Scientist: The target is region 4 of sigma-70 from Ruminococcus: MDTGIPDTSRSASCDDKIISALINEFLDTLTQNKCDMFVKRYWYGESIEQIAKEMGFTNSKVKTTLHRTREGLRKFLEKKGVSP

The starting nanobody is: QVQLQESGGGLVQAGGSLRLSCAASGTLRSVYDRGWYRQAPGKERELVASISRFGTTNYADSVKGRFTISRDNAKNTVYLQMNSLKPEDTAVYYCAVRKLDFFGPGSEPLYWGQGTQVTVSS

Predicted complex (target, then binder):
């Protein structure tokens, strides 16, 4: 055994699991394109430019769509009792 | 909710081939990937192959070069083409869906099929 102390005391936050499930519920309400765009941006970490190229949209369209989708998510979470 | 139905299992001689299908109903928008798992008697269920929402595939080392996962989005169906089958591939095969997890390192499959038996005789 190496000399490092294993520190695995971190446990998953209950709030994180609830919020992740709510995000998935919100995503299930979106069109396929909006959902794919959101997932590329926020789960895969792709840039606006990369998303636009891959999906065949302008940078402006991607920015606008993501902004509106984030606002929709914020309102959805507020309705479910999750504070911003 | 997502419902999954496997088909295509059966008995086959070593060296033979089978193609498994997994049809899904319900909403798949929050899905991270779809995959095939297998469980032999007395063993833990193990990942065999997966395909992400954007087409990236992964395979267990024991099946690389012999098995191919693919999908047909229009039919909402995932396939596992199994070639050069060995007695060691004998197991119940399950299709499964993993959901995205925006705050965690990964997820366990959330939805499972009923399973389909694959038996490879020598």
């Amino acid at each position: 055994m190496d000399t490092g102390i294993p520190d695995t005391s971190r446990s998953a936050s209950c709030d994180d699991k609830i919020i992740s499930a709510l995000i998935n519920e919100f995503l299930d309400t979106l069109t396929q394109n909006k959902c794919d765009m959101f997932v590329k941006r926020y789960w895969y970490g792709e840039s606006i430019e990369q998303i636009a190229k891959e999906m065949g949209f302008t940078n402006s369209k991607v920015k606008t769509t993501l902004h509106r989708t984030r606002e929709g998510l914020r309102k959805f979470l507020e309705k479910k009792g999750v504070s911003p | 909710q997502v419902q999954l139905q496997e088909s295509g299992g059966g008995l086959v001689q070593a060296g033979g081939s089978l193609r498994l299908s997994c049809a899904a109903s319900g909403t798949l928008r929050s899905v991270y990937d779809r995959g095939w798992y297998r469980q032999a008697p007395g063993k833990e269920r193990e990942l065999v192959a997966s395909i992400s929402r954007f087409g990236t595939t992964n395979y267990a080392d024991s099946v690389k070069g012999r098995f191919t996962i693919s999908r047909d989005n229009a039919k909402n169906t995932v396939y596992l083409q199994m070639n050069s089958l060995k007695p060691e591939d004998t197991a119940v095969y399950y299709c499964a869906v993993r959901k995205l997890d925006f705050f965690g390192p990964g997820s366990e499959p959330l939805y499972w099929g009923q399973g389909t038996q694959v038996t490879v005789s020598s």

Colleague: All structures and outcomes here come from computation, with nothing measured by experiment.

Scientist: Numbering sequentially along each chain, the first round changes the binder's Asn58 to Glu in CDR2, and Asp101 to Leu and Phe103 to Ala in CDR3. What happens?

Colleague: It ranks worse than the start, which remains our reference. Leu101 gains nonpolar contacts but gives up hydrogen bonds to the target's Ser20 and Trp43. Ala103 loses the ring's contacts with target Asp16, Ile19, Ser20 and Ile23, and the binder's Phe102 lets go of Ile23 and Leu27. Position 58 makes no steady contact either way. No single substitution can be blamed.

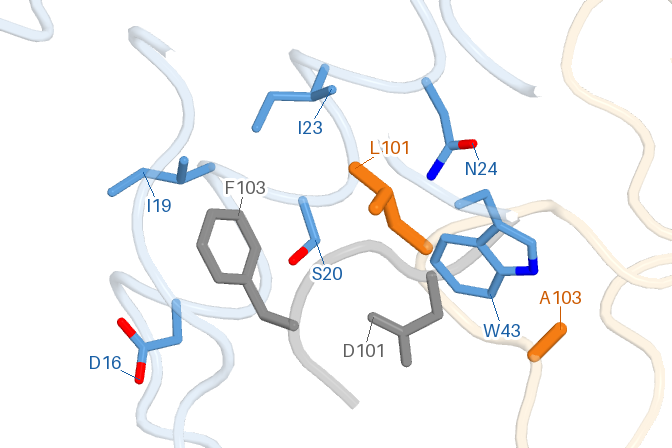
Asp101 to Leu and Phe103 to Ala near target Ser20, Ile23 and Trp43, with old side chains gray, new ones orange and target residues blue. Each close-up shows one of several predicted models, with close polar atoms joined by dashes; the discussion ignores those that don't recur across predictions.

Scientist: What about Leu100 to Ile, in CDR3?

Colleague: The modelled interaction gets weaker. Both residues rest against the target's Val39 and Trp43 and hydrogen-bond to Asn24 through the backbone, so the contacts don't explain it. Isoleucine branches closer to the backbone and may fit less comfortably.

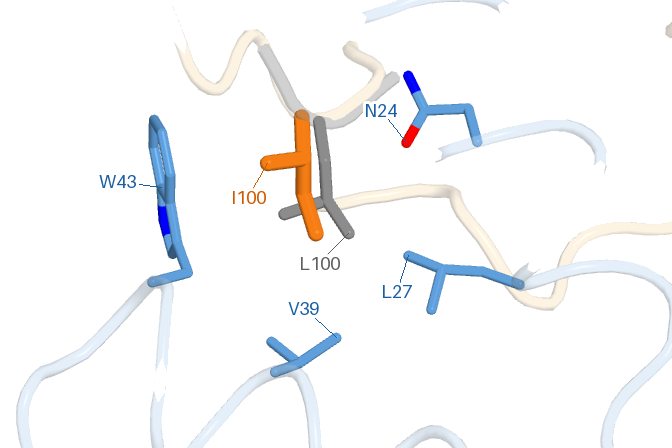
Leu100 to Ile beside target Asn24, Val39 and Trp43.

Scientist: And Arg53 to Phe in CDR2, with Phe102 to Tyr and Phe103 to Leu?

Colleague: That ranks far worse, and the binder can't be placed reliably. Arg53 had a salt bridge to the target's Asp36, which phenylalanine cannot make. Phe102 sat among target Ile23, Leu27, Phe38, Tyr42 and Trp43, where an added hydroxyl might be awkward. Any of the changes could contribute.

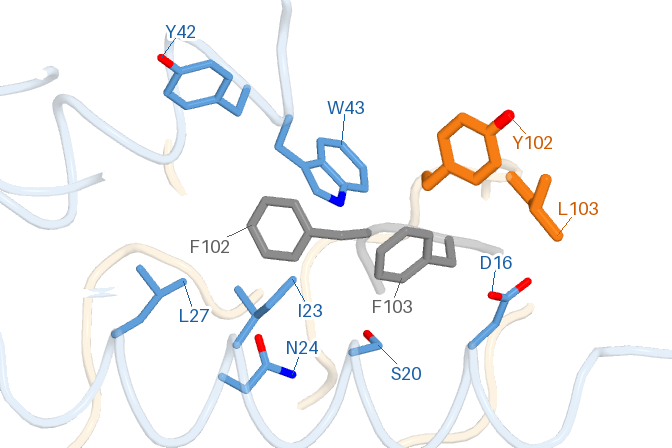
Phe102 to Tyr and Phe103 to Leu, laid onto the earlier pose, near target Ile23, Leu27 and Trp43.

Scientist: Next come Arg34 to Met in CDR1, Phe102 to Trp and Phe103 to Ser.

Colleague: The modelled interface improves, and all three go into a new reference. Trp102 keeps the hydrophobic neighbours of Phe102 and adds a hydrogen bond to the target's Asn24, plausibly because indole combines a broad ring with a donor. Ser103 touches only target Asp16, and position 34 has no steady contact before or after. The binder's Arg29 also gains a backbone hydrogen bond to target Asp28. The credit belongs to the set.

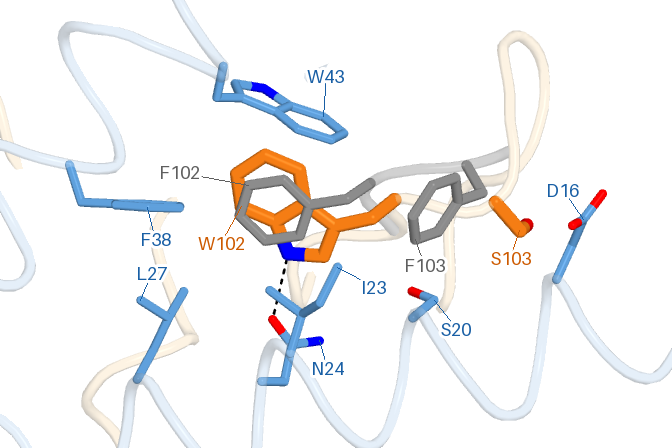
Phe102 to Trp and Phe103 to Ser with target Asp16, Asn24, Leu27 and Trp43.

Scientist: What does Trp102 to Gly do?

Colleague: The design is predicted to bind far more weakly, with no dependable placement. Glycine removes the entire ring from the target's hydrophobic patch around Ile23, Leu27 and Trp43, and makes the loop more flexible. That suggests this side chain anchors CDR3.

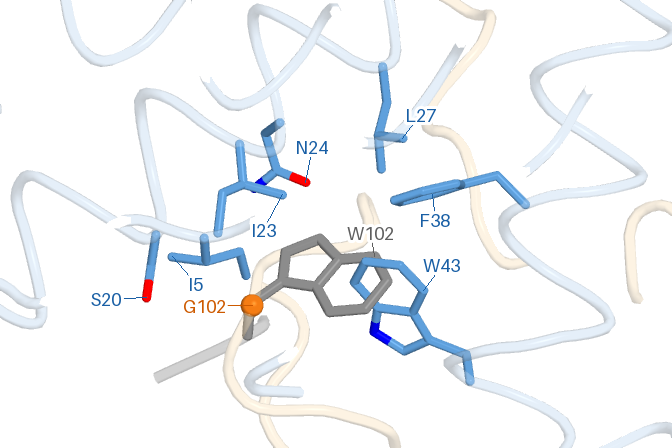
Trp102 to Gly beside target Ile23, Leu27, Phe38 and Trp43.

Scientist: In CDR1, how does Tyr32 to Lys fare?

Colleague: It ranks better and joins the reference. In the preceding reference, Tyr32 touches the target's Cys35 and Val39 and hydrogen-bonds to Asp36. Lys32 lies against target Trp43 instead. A positively charged side chain can pair well with an aromatic ring, which may offset the lost bonds, though that is an inference.

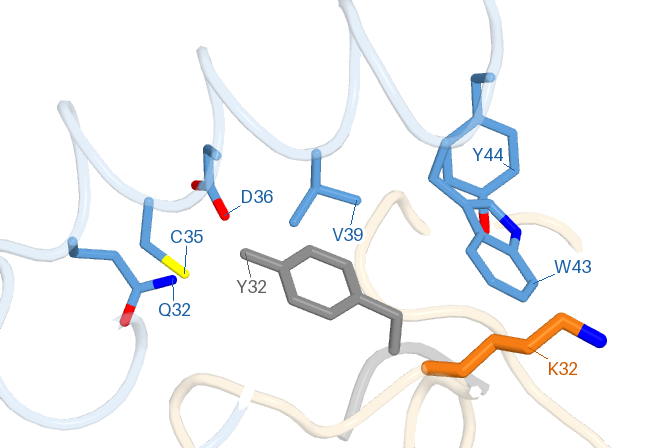
Tyr32 to Lys with target Cys35, Asp36, Val39 and Trp43.

Scientist: And nearby Ser30 to Glu?

Colleague: The modelled interface deteriorates sharply. Glu30 still touches the target's Asn24, but both it and the binder's Arg29 lose backbone hydrogen bonds to target Asp28. A larger, negative side chain beside that aspartate probably disturbs the loop's fit.

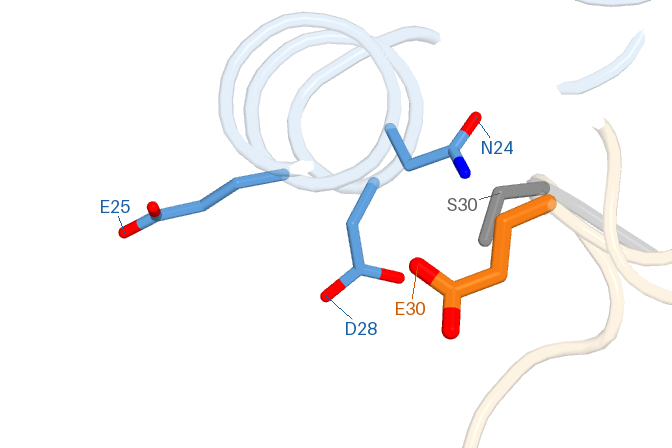
Ser30 to Glu near target Asn24, Glu25 and Asp28.

Scientist: What about Leu28 to Asn, also in CDR1?

Colleague: It ranks much worse. Either residue only grazes the target's Asp28, but the surrounding contacts shift. The binder's Arg29 loses target Leu27 and Asp28, while its Val31 reaches Gln32 and its Lys32 forms a salt bridge to Asp28. Leucine may help hold the loop in shape.

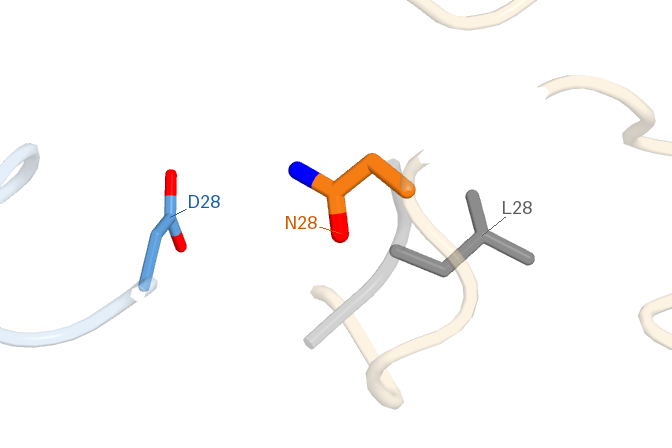
Leu28 to Asn near target Asp28, with the old binder laid onto the new pose.

Scientist: This round combines Lys32 to Arg with Ser103 to Tyr and Ser107 to Tyr in CDR3.

Colleague: It ranks about the same, so the reference stands. Arg32 keeps the contact with the target's Trp43, and Tyr103 spreads over target Pro6, Asp16, Ile19 and Ser20. However, both serines' hydrogen bonds to target Lys17 go, and the binder's Asp101 trades its bonds to Lys17 and Ser20 for a backbone bond to Trp43. Gains and losses may cancel.

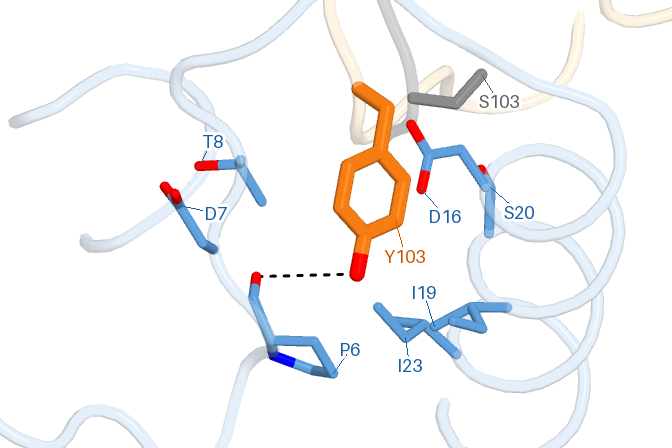
Ser103 to Tyr with target Pro6, Asp16, Ile19 and Ser20.

Scientist: And Ser107 to Thr alone?

Colleague: The modelled interaction is essentially unchanged, and serine stays. Threonine loses the hydrogen bond to the target's Lys17 and makes no other steady contact, so that bond appears to contribute little.

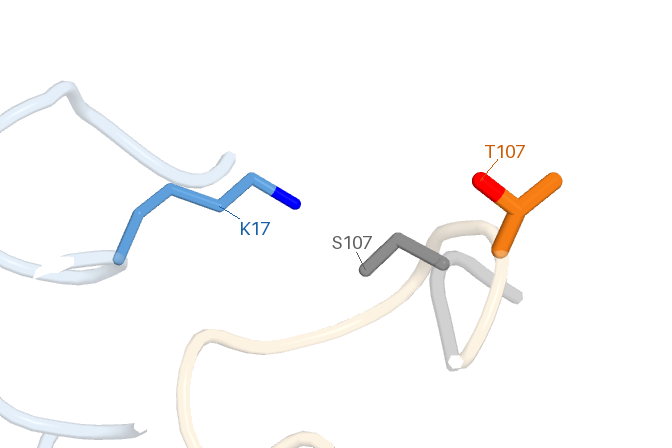
Ser107 to Thr near target Lys17.

Scientist: How about Leu28 to Phe, Ser30 to Pro and Arg53 to Val together?

Colleague: Predicted binding is far weaker. Phe28 and Val53 have no steady target contact, so the salt bridge to Asp36 is gone. Pro30 gives up target Asn24 and Asp28 and only brushes Gln32, while the binder's Arg29 loses Leu27, Gln32 and Cys35. Proline's rigid backbone may distort CDR1, but the effects can't be separated.

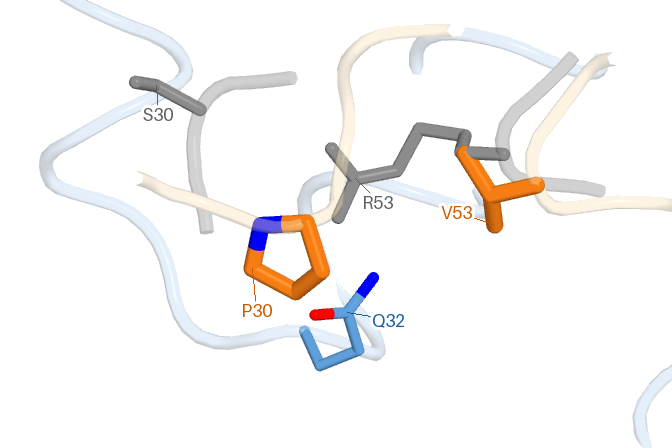
Ser30 to Pro and Arg53 to Val with target Gln32, the old binder laid onto the new pose.

Scientist: Then Ser30 to Asn, Asp101 to Gly and Ser103 to Gly?

Colleague: The modelled interface deteriorates greatly. Asn30 gains a hydrogen bond to the target's Asn24, but it and the binder's Arg29 lose their backbone bonds to Asp28. The glycines give up the links to target Lys17 and the bond from position 101 to Ser20, and may loosen CDR3. The binder's Trp102 also loses its bond to Asn24.

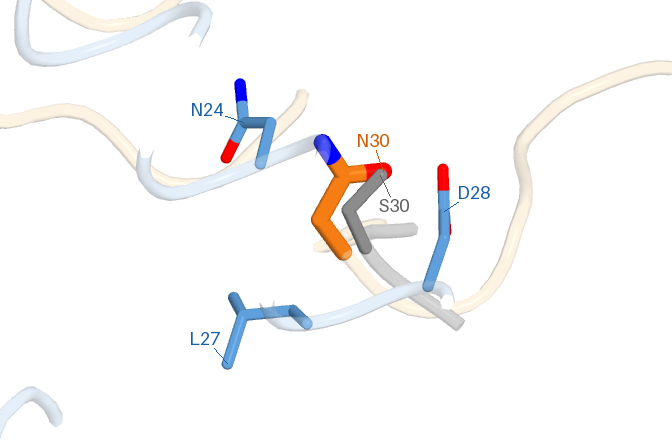
Ser30 to Asn beside target Asn24, Leu27 and Asp28.

Scientist: What happens with Phe54 to Val in CDR2?

Colleague: It is predicted to bind more weakly. The ring spans the target's Asp36, Val39, Lys40 and Tyr44 along a helix, whereas valine reaches only Tyr44. A new salt bridge from the binder's Lys99 to target Asp28 doesn't appear to make up for the uncovered surface.

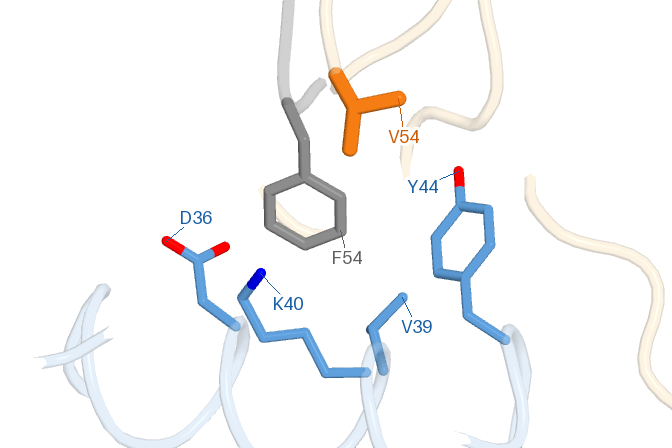
Phe54 to Val with target Asp36, Val39, Lys40 and Tyr44.

Scientist: Take Lys32 to Ser, Trp102 to Ala and Ser103 to Trp.

Colleague: That ranks far worse. Ser32 loses the target's Trp43, and Ala102 keeps only Ser20, vacating the hydrophobic patch. Trp103 meets target Asp16 and Ile19 instead, so a ring one position along doesn't fill the gap. The binder's Asp101 also loses its salt bridge to Lys17.

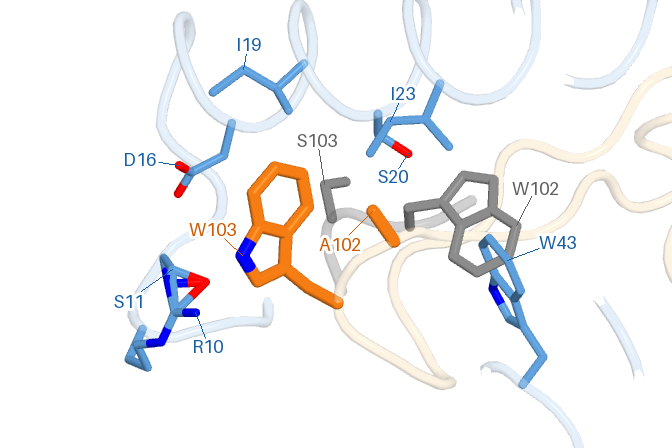
Trp102 to Ala and Ser103 to Trp near target Asp16, Ile19, Ser20 and Trp43.

Scientist: What of Arg29 to His in CDR1, with Leu100 to Met and Ser103 to Lys?

Colleague: The modelled interaction gets much weaker, and the binder's position becomes uncertain. Arg29 had stretched across the target's Leu27, Asp28, Gln32 and Cys35 and bonded to the backbone of Leu30, a reach histidine probably lacks. Methionine reshapes the contact with target Val39 and Trp43, and Lys103 could repel Lys17. Which matters most is unresolved.

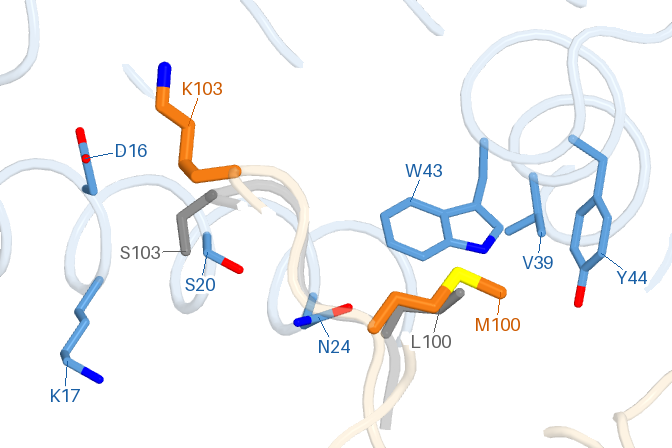
Leu100 to Met and Ser103 to Lys near target Lys17, Val39 and Trp43.

Scientist: And Asp101 to Thr by itself?

Colleague: The ranking is far worse. Aspartate forms a salt bridge with the target's Lys17 and a hydrogen bond with Ser20, while threonine offers only a backbone bond to Trp43. The carboxylate seems well suited here, although the earlier round with tyrosines at 103 and 107 lost those same bonds without a net cost.

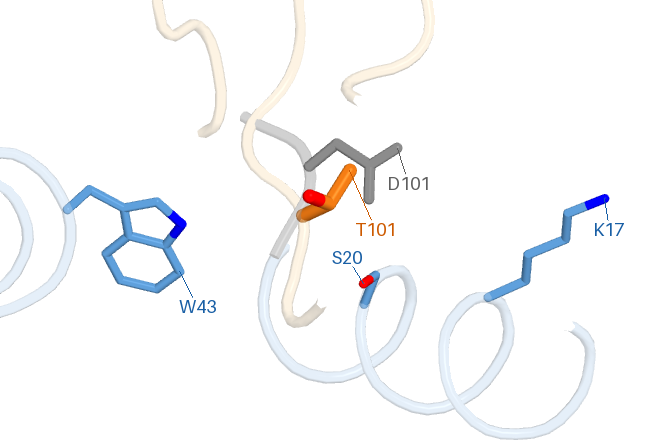
Asp101 to Thr with target Lys17, Ser20 and Trp43.

Scientist: How does Leu100 to Asp do?

Colleague: It is predicted to bind much more weakly, and no trustworthy arrangement emerges. Leucine covers the target's Val39 and Trp43. Aspartate would have to shed water against that nonpolar surface, which is likely costly.

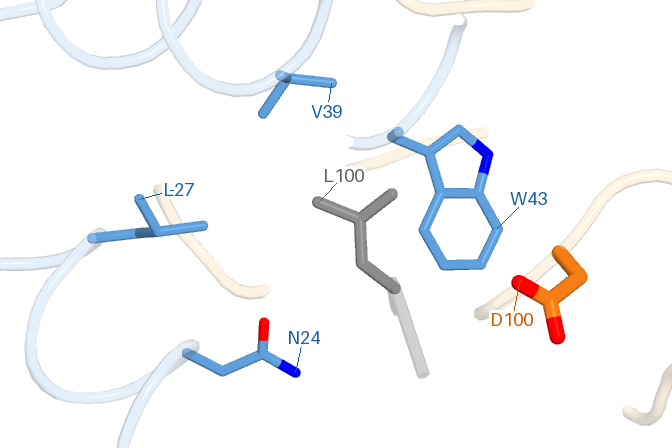
Leu100 to Asp, laid onto the earlier pose, beside target Val39 and Trp43.

Scientist: Within CDR3, what about Lys99 to Arg, Trp102 to Phe and Ser103 to Leu?

Colleague: The modelled interface deteriorates markedly. Arg99 turns a glancing contact into a salt bridge with the target's Asp28, and Leu103 adds Ile19 and a backbone bond to Ser20. But Phe102 lacks tryptophan's hydrogen bonds to Ser20 and Asn24, and positions 101 and 103 both lose target Lys17. This fits a preference for tryptophan without isolating it.

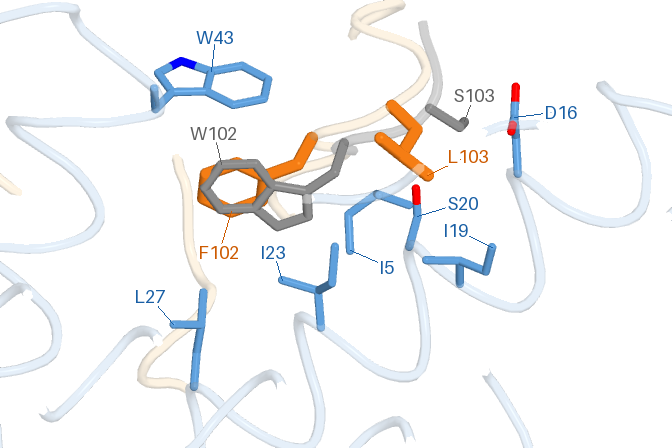
Trp102 to Phe and Ser103 to Leu with target Ile19, Ser20, Ile23 and Trp43.

Scientist: And Ser52 to Ala in CDR2?

Colleague: The modelled interaction gets stronger, so alanine enters the reference. Serine has no steady target contact, and alanine just brushes the target's Tyr44, while the binder's Ser30 loses its backbone bond to Asp28. The contacts don't account for the gain, though a methyl group may suit the nearby ring.

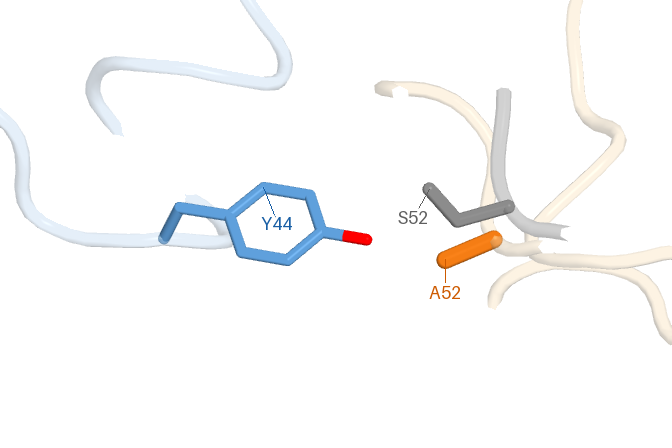
Ser52 to Ala near target Tyr44.

Scientist: Which design is best overall?

Colleague: That one, carrying Tyr32 to Lys, Arg34 to Met, Ser52 to Ala, Phe102 to Trp and Phe103 to Ser. It ranks far better than the start, and its interface is predicted with confidence. Its sequence is: QVQLQESGGGLVQAGGSLRLSCAASGTLRSVKDMGWYRQAPGKERELVASIARFGTTNYADSVKGRFTISRDNAKNTVYLQMNSLKPEDTAVYYCAVRKLDWSGPGSEPLYWGQGTQVTVSS

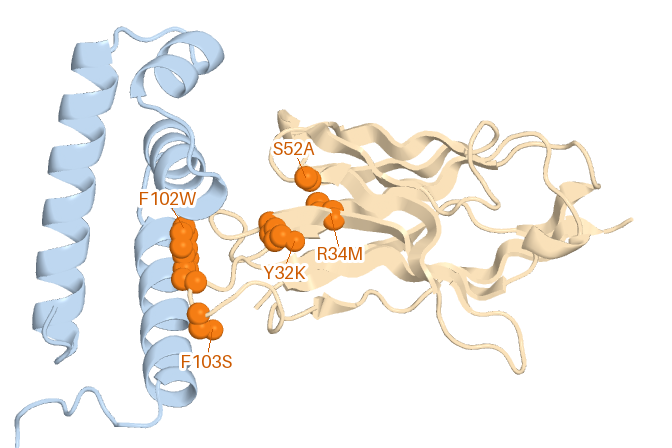
The final complex, with the target pale blue, the binder pale orange and the side chains that differ from the start as orange spheres.

Scientist: So what does this target want from a binder?

Colleague: The predictions favor a large aromatic at binder position 102, with tryptophan filling the helical patch of Ile23, Leu27, Phe38, Tyr42 and Trp43 and bonding to Asn24. They favor leucine at 100 against target Val39 and Trp43, aspartate at 101 by Ser20 and Lys17, and phenylalanine at 54 across Asp36 to Tyr44. Lysine at 32 and alanine at 52 each help. The binder's Arg29 and Arg53 make extensive or charged contacts, though neither is changed alone, and positions 103 and 107 seem more tolerant.

The predictions disfavor shrinking the rings at 54 and 102, putting aspartate or isoleucine at 100, placing glutamate at 30 near the target's Asp28, and swapping the binder's Leu28 for asparagine, even though that residue hardly meets the target.